The binder covers a broad surface of strands and loops on its target, a bacterial FAD-binding FR-type domain-containing protein. At one side lies a stretch rich in aromatic residues, in the middle are an arginine and the start of a helix, and at the other side is the C-terminal strand with acidic residues nearby. All structures and outcomes here are computational predictions, untested by experiment.

Target sequence: MRLSDYDTGHQMQARVMESDRITPEGSGDEVRHLVLRVHRSPDRFEAGQSVGVAVPGPHAGGHEVHFRLYSIAGVSRGSSPEESDLELCVKRCFYVDEFNGEQYSGIASNYLCDLKAGDQITLSGPFENAFRIPPDPSANLLLIGMGTGIAPFRALIRHIYTKLGGWVGKVRLFYGARTGLELLYMNDKRDDLKHYYDQTTFKAFEAVSPRPHMEDPIPFEDLIRNNQAEVRELIEDPATFVYVAGLEKMIEPLDKAFIDMFGSEQEWRRRRRELESQRRWVELIY

Starting minibinder, 92 residues: DLDRIRVRVDFDDDASLRFKAQRLDDGSIFIAIRLLTPLGLLVIDGVWDPRSGDRIDFEITRREFVDPDGSEPRRDRRDILRRPLTVSISLR

Predicted structure:
Amino acid sequence: MRLSDYDTGHQMQARVMESDRITPEGSGDEVRHLVLRVHRSPDRFEAGQSVGVAVPGPHAGGHEVHFRLYSIAGVSRGSSPEESDLELCVKRCFYVDEFNGEQYSGIASNYLCDLKAGDQITLSGPFENAFRIPPDPSANLLLIGMGTGIAPFRALIRHIYTKLGGWVGKVRLFYGARTGLELLYMNDKRDDLKHYYDQTTFKAFEAVSPRPHMEDPIPFEDLIRNNQAEVRELIEDPATFVYVAGLEKMIEPLDKAFIDMFGSEQEWRRRRRELESQRRWVELIY
Amino acid sequence: DLDRIRVRVDFDDDASLRFKAQRLDDGSIFIAIRLLTPLGLLVIDGVWDPRSGDRIDFEITRREFVDPDGSEPRRDRRDILRRPLTVSISLR
């Protein structure tokens, strides 16, 4: 598939201002917080958008360019009105083939994680993602995520409580990780989402694997079940938008919890389809 | 001799082909095909019986799409999985 077969958006240069690892050294996952300064961009970047990253070749497989989208984890003002600082949350990714044990590196994720302050890269965009802030501030936001799925949620939450000055409806973040040290933006490495815990309309609910060394799953089913009254009230409210971001493996536990909540699979699937048809249930699954 | 197997995949995209083959207990051959595309890795497993002649196609048993970057999808990966492809297997 050639690059010309995909809209790469408006291209621009960015300089890396910061690259910080936000997971513990020696942990299995390396996740980095990047700050990218965009110069002379005619377009403003906002929460609810993504950027394209083009990694120049040659690459394995003979491809000349490798292009991937990353949700904006935050936007702030650069050193002038024409500059923006874009924040990205990037996990260094690999795929390990179960059949033969071969490892395929994520070209874009490894490129981004290898960047150092002062490096320059080419970005493109902005691109819209599915997680829009509702125009009515009385809407509720039920945000359910894991891993780097926190990125678009962090951008939304920060925009709400800094640029919009608050919210009227409920903003509820349900976030799961393997360990407490991997609760991104809510851990000892970087905790800036905890800044919003004093907002009366915001609450965060966290789940960690009970025995991460035993590879116990992240207990999303229990996370929802233990908060069933509030979650049910949100789902039944026609002003609620449900945004889900993370890995495929979170979907089945969530479905199971909601099926139990509404008493039958048939009732939950009917309600889920209604939410989806109204664009009030939106998933971004990596 | 599995070294004599040749695999050709016609796929409407730039792709790098790798495969490995393994003889199964019933005499058929399992072939794991990996297409590295600009969008990610297309995982295609299947079974080929060389005793069935030239008219028997490779029987696909698994077709999945994996993005090793784990990045935000720009398009529905189901479109990639539905894209036409043809697998041709022969002996040298």

At the outset, the binder's strands lie against target Y95, F99 and Y104. Its loop from D67 to P73 runs past target R68 to L284 and Y286, and a helix follows.

Round 1 tries D67L, and its predicted effect on binding is severely detrimental. Binder D67 packs against target R68 and forms a salt bridge with it. With leucine here, the binder can no longer be placed reliably on the target. Leucine is similar in size but cannot pair with a guanidinium group, so the missing charge is the likely cause.

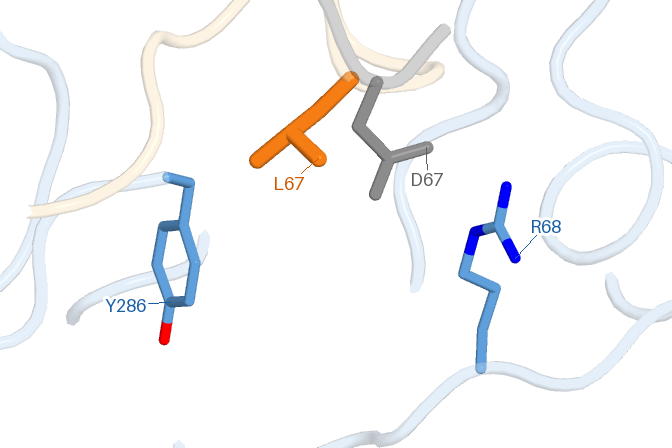
D67L is laid onto the earlier design's pose near target R68 and Y286, with the old side chain gray, the new one orange and target residues blue. The close-ups each come from a single predicted structure, whose polar contacts are dashed; the text goes by what most predictions agree on, which may be fewer bonds.

Round 2 combines D67G/R74L, and the computed effect on binding is strongly negative. Besides removing the same salt bridge, this takes away a helix arginine that lies against target Y6, F67 and L69 and hydrogen bonds to the backbone of target D7. No dependable pose emerges. Losing the aspartate might be enough, but the two substitutions cannot be separated.

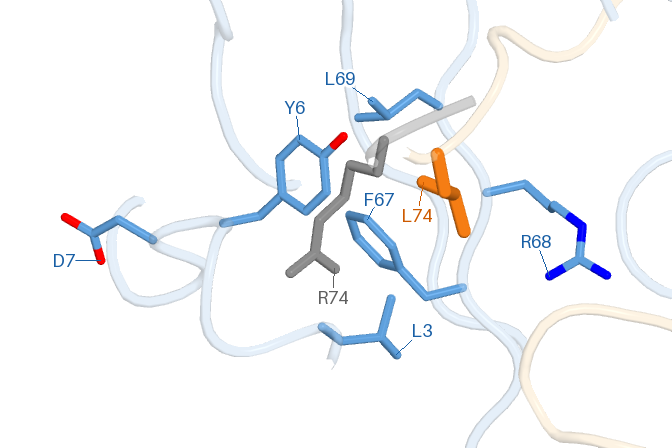
R74L is shown with target L3, Y6, D7, F67, R68 and L69.

Carrying L36S/D69H in round 3, the binder is predicted to bind far more weakly than the best design so far, still the starting one. Binder L36, in the third strand, rests on target A60 and makes a backbone hydrogen bond to H63. Binder D69 pairs with target R68 and hydrogen bonds to H66, S109 and the backbone of I107, A108 and S109. Those three residues begin a helix, where exposed amide groups suit a small carboxylate. The variant has no well-defined placement. A bulkier, largely neutral histidine probably fits that site badly, though the serine may contribute.

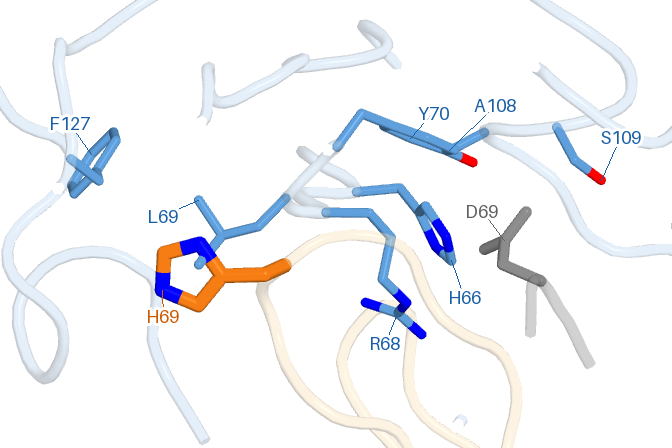
D69H is overlaid on the earlier pose, among target residues including H66, R68, A108 and S109.

Adding G70A in round 4 is expected to make binding weaker. The loop glycine only grazes target C93 and Y286, and alanine likewise only grazes L247 and Y286, while binder S71 loses its packing against target Y70. The methyl group seems to disturb its neighbor without earning a useful contact of its own.

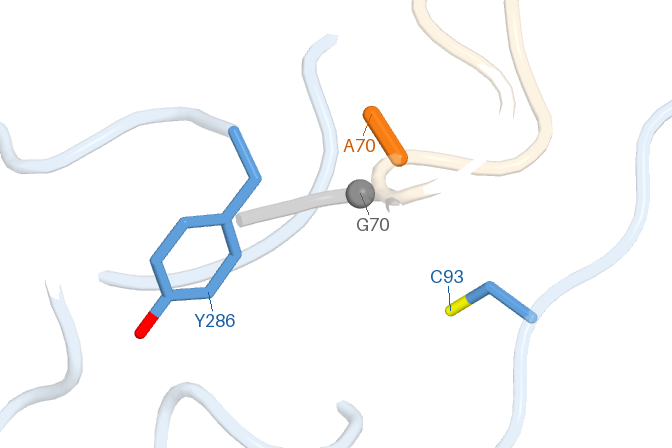
G70A is shown beside target C93 and Y286.

Round 5 tries G70Q/S71T, and the predicted effect on binding is favorable. Binder Q70 reaches far enough to pack against target C93, and T71 keeps the contacts that serine had with target R68 and Y70. Binder E72 gives up a hydrogen bond to the backbone of target S71. The added packing may help, as may a β-branched threonine steadying the loop, but neither can be credited alone. Both are carried forward.

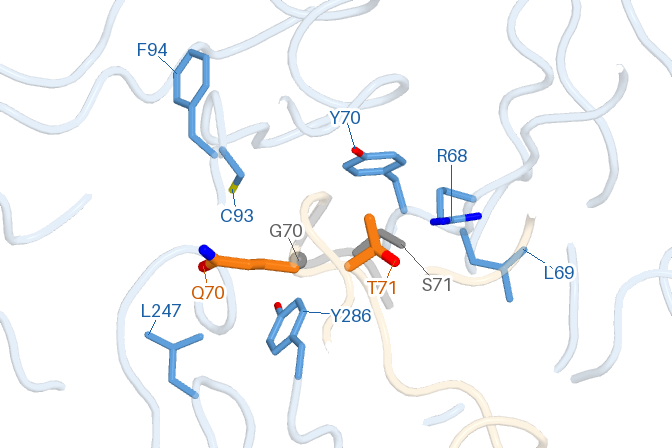
G70Q and S71T are shown with target residues including R68, Y70, C93 and Y286.

In round 6, the computed effect of L39Y on binding is neutral. This binder loop residue hydrogen bonds to target R68 through its backbone, which tyrosine does too. The ring adds packing against target R2, apparently with little benefit, and the leucine stays.

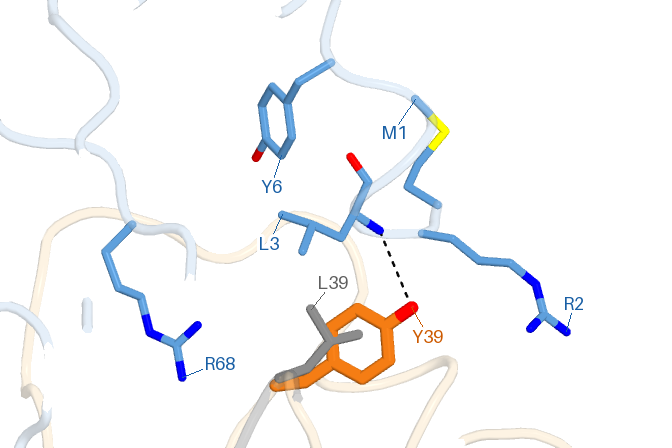
L39Y is shown with target M1, R2, L3, Y6 and R68.

With D69E in round 7, the design is predicted to be a much weaker binder than the best design so far. Glutamate still reaches the backbone of target I107, A108 and S109, but it loses the salt bridge to R68 and the hydrogen bonds to the H66 and S109 side chains. Binder P38 and L39 also lose their backbone hydrogen bonds to target R68, and binder Q70 leaves target C93. The charge is unchanged, so I read this as a matter of length: one extra methylene appears to pull the surrounding network apart.

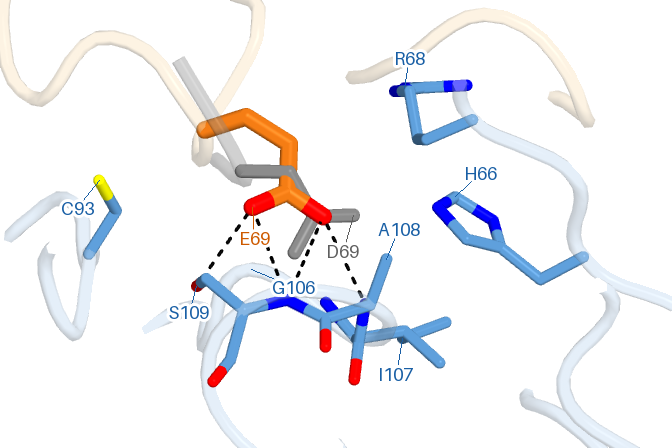
D69E is shown with target H66, R68, C93 and G106 through S109.

Introducing R34K/D69L in round 8 is expected to weaken binding greatly. Binder R34, in the third strand, forms a salt bridge with target D97, which lysine could in principle preserve. Leucine, however, can make none of the side-chain hydrogen bonds of binder D69. The complex is too uncertain to read new contacts from, and although I suspect the leucine, this pair does not isolate it.

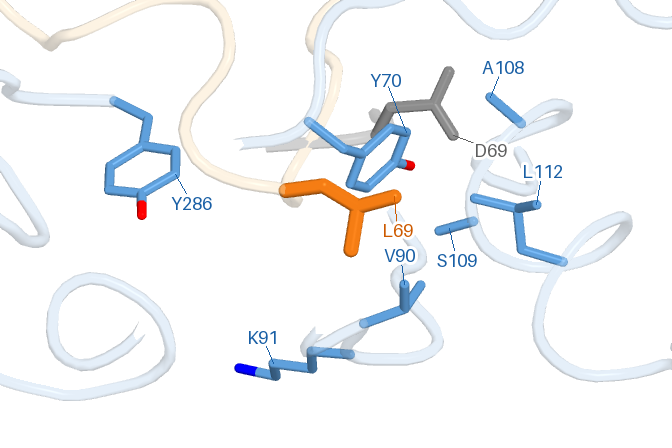
D69L is superimposed on the earlier pose, near target residues including Y70, K91, A108 and S109.

Round 9 makes D76Q in the binder's helix, with a favorable effect on modelled binding. The aspartate only brushes target M1, and the glutamine holds no consistent contact in this model. The changes are elsewhere: binder R74 and R77 gain salt bridges to target E248, and R74 gains a main-chain hydrogen bond with target I285. Meanwhile binder T71 stops packing against target R68, and binder E72 against target L284. Removing a negative charge beside the arginines may free them to engage the target. The substitution is kept.

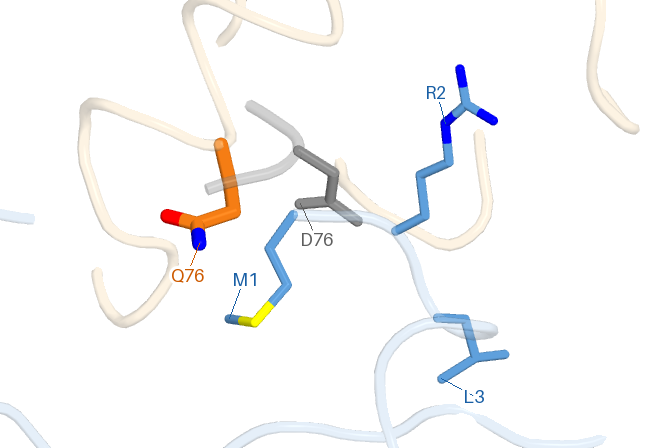
D76Q is shown near target M1, R2 and L3.

Round 10 tests A32W, whose predicted effect on binding is neutral. Alanine in the binder's third strand sits against target F99, whereas the much larger tryptophan hardly touches it. Binder F30 also loses F99, but binder R62 picks it up and binder K20 gains a salt bridge to target E102. Gains and losses plausibly cancel, and alanine is retained.

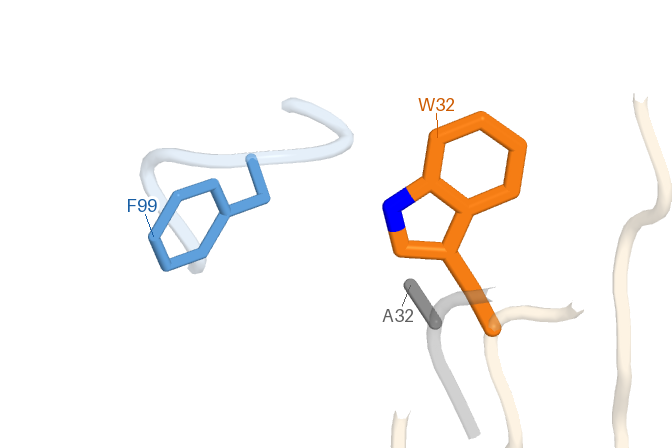
A32W is shown next to target F99.

Carrying I80F in round 11, the binder is predicted to bind about as well as the best design so far. Neither side chain at this helix position makes lasting contact with the target, which probably explains the indifference. Binder L36 loses its packing against target G61 at no evident cost. The substitution is not adopted.

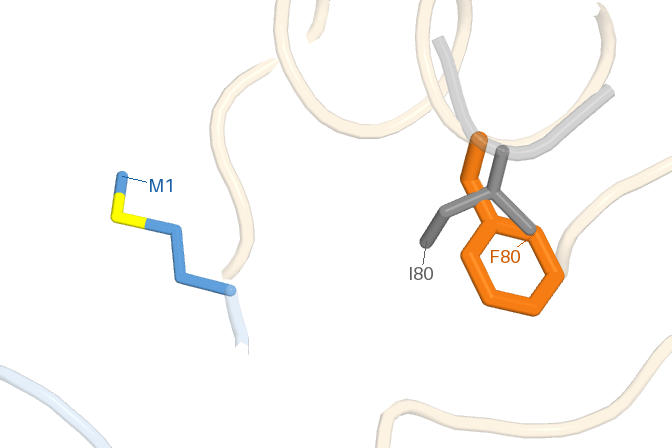
I80F is shown with target M1.

Adding L41Y in round 12 is expected to loosen binding. From the binder's fourth strand, leucine packs against both target Y95 and Y104, while tyrosine keeps only Y104. A branched aliphatic group seems to fit this pair of rings better than a longer, flat one does. A new salt bridge from binder R78 to target E248 apparently does not compensate, so L41 remains.

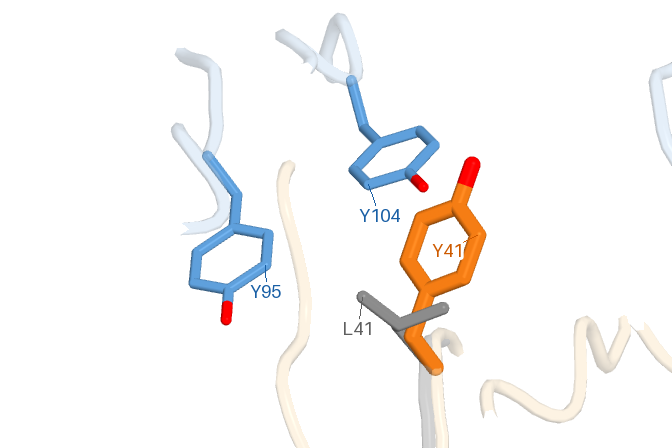
L41Y is shown against target Y95 and Y104.

Round 13 pairs D69T/Q70M, and the predicted effect on binding is highly detrimental. The original residues supply the polar network at the start of the target helix and the packing against target C93, and without them no trustworthy pose is found. Threonine has neither the charge nor the reach of aspartate. That fits the other replacements of binder D69, although methionine may share the blame.

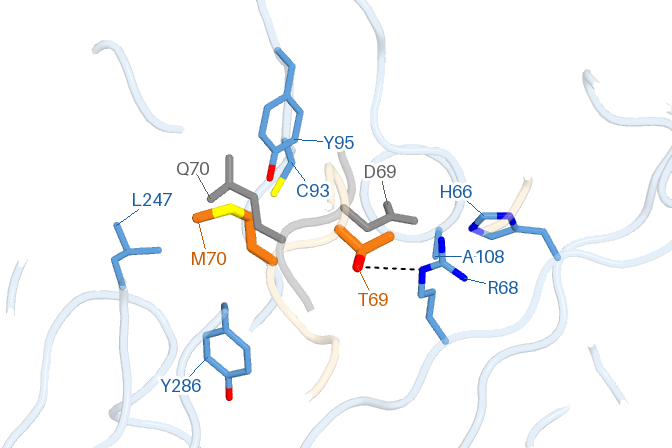
D69T and Q70M are shown with target residues including H66, R68, C93 and A108.

In round 14, the computed effect of E72L on binding is positive. This loop glutamate was hydrogen bonded to the target in the starting design, but in the best design so far it merely skims target R68, I285 and Y286. Leucine packs against R68. A carboxylate without good partners is costly to desolvate, so a nonpolar side chain resting on the arginine is plausibly the better bargain. It is carried forward.

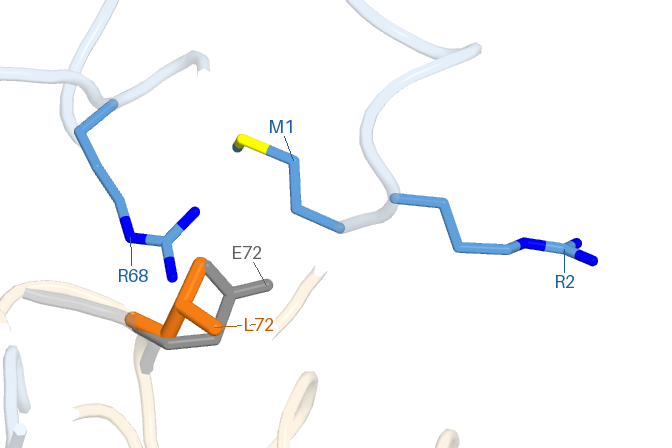
E72L is shown with target M1, R2 and R68.

With R77P in round 15, the binder is predicted to be weaker than the best design so far. Binder R77 pairs with target E248 and packs against Y286, whereas proline keeps no stable contact. Proline also lacks an amide hydrogen and may distort the binder's helix, so the arginine's contacts may not be the only loss. R77 stays.

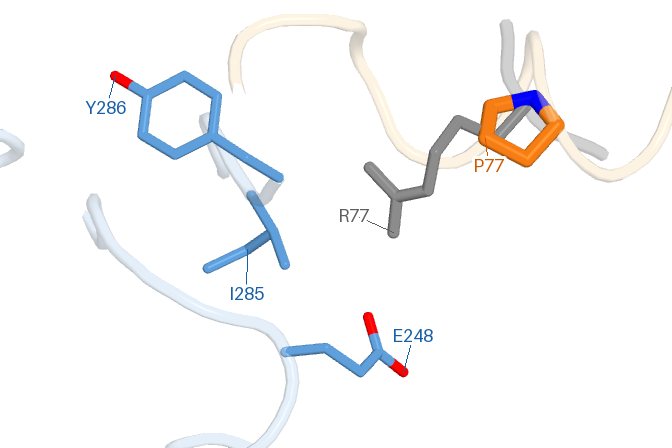
R77P is shown with target E248, I285 and Y286.

The best design overall carries G70Q/S71T/E72L/D76Q. Its interface is modelled with confidence, and it is predicted to bind far better than the starting design.

Final sequence: DLDRIRVRVDFDDDASLRFKAQRLDDGSIFIAIRLLTPLGLLVIDGVWDPRSGDRIDFEITRREFVDPDQTLPRRQRRDILRRPLTVSISLR

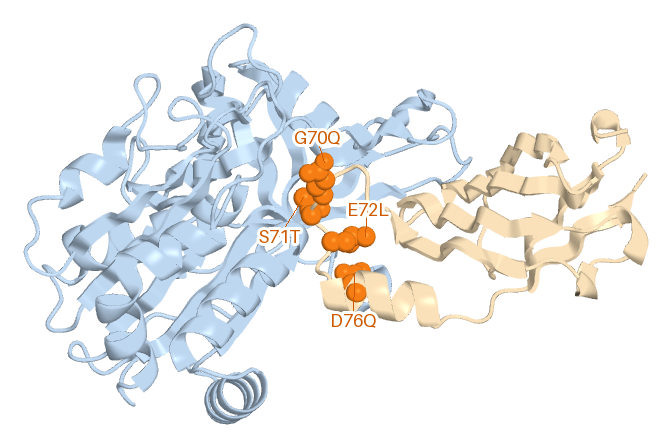
The whole final complex is shown with the target pale blue, the binder pale orange and the side chains that differ from the start as orange spheres.

What the predictions favor most is a pair of binder aspartates at target R68. D67 supplies a salt bridge, while D69 supplies another and caps the target helix at I107 to S109. Every variant that replaces either fares far worse, even with glutamate at 69. Further along that binder loop, they favor uncharged side chains that pack: glutamine at 70 and threonine at 71, taken together, against target C93 and Y70, and leucine at 72 against target R68.

On one flank, the favored binder helix presents R74 and R77 to target E248 and the C-terminal strand, with neutral glutamine preferred over aspartate at 76 and proline best avoided at 77. On the other, leucine at binder position 41 spans target Y95 and Y104, binder F30 and A32 cover target F99, and binder R34 pairs with target D97. Extra aromatic bulk brings no predicted gain at binder positions 32, 39 or 80, and at 41 it brings a predicted loss.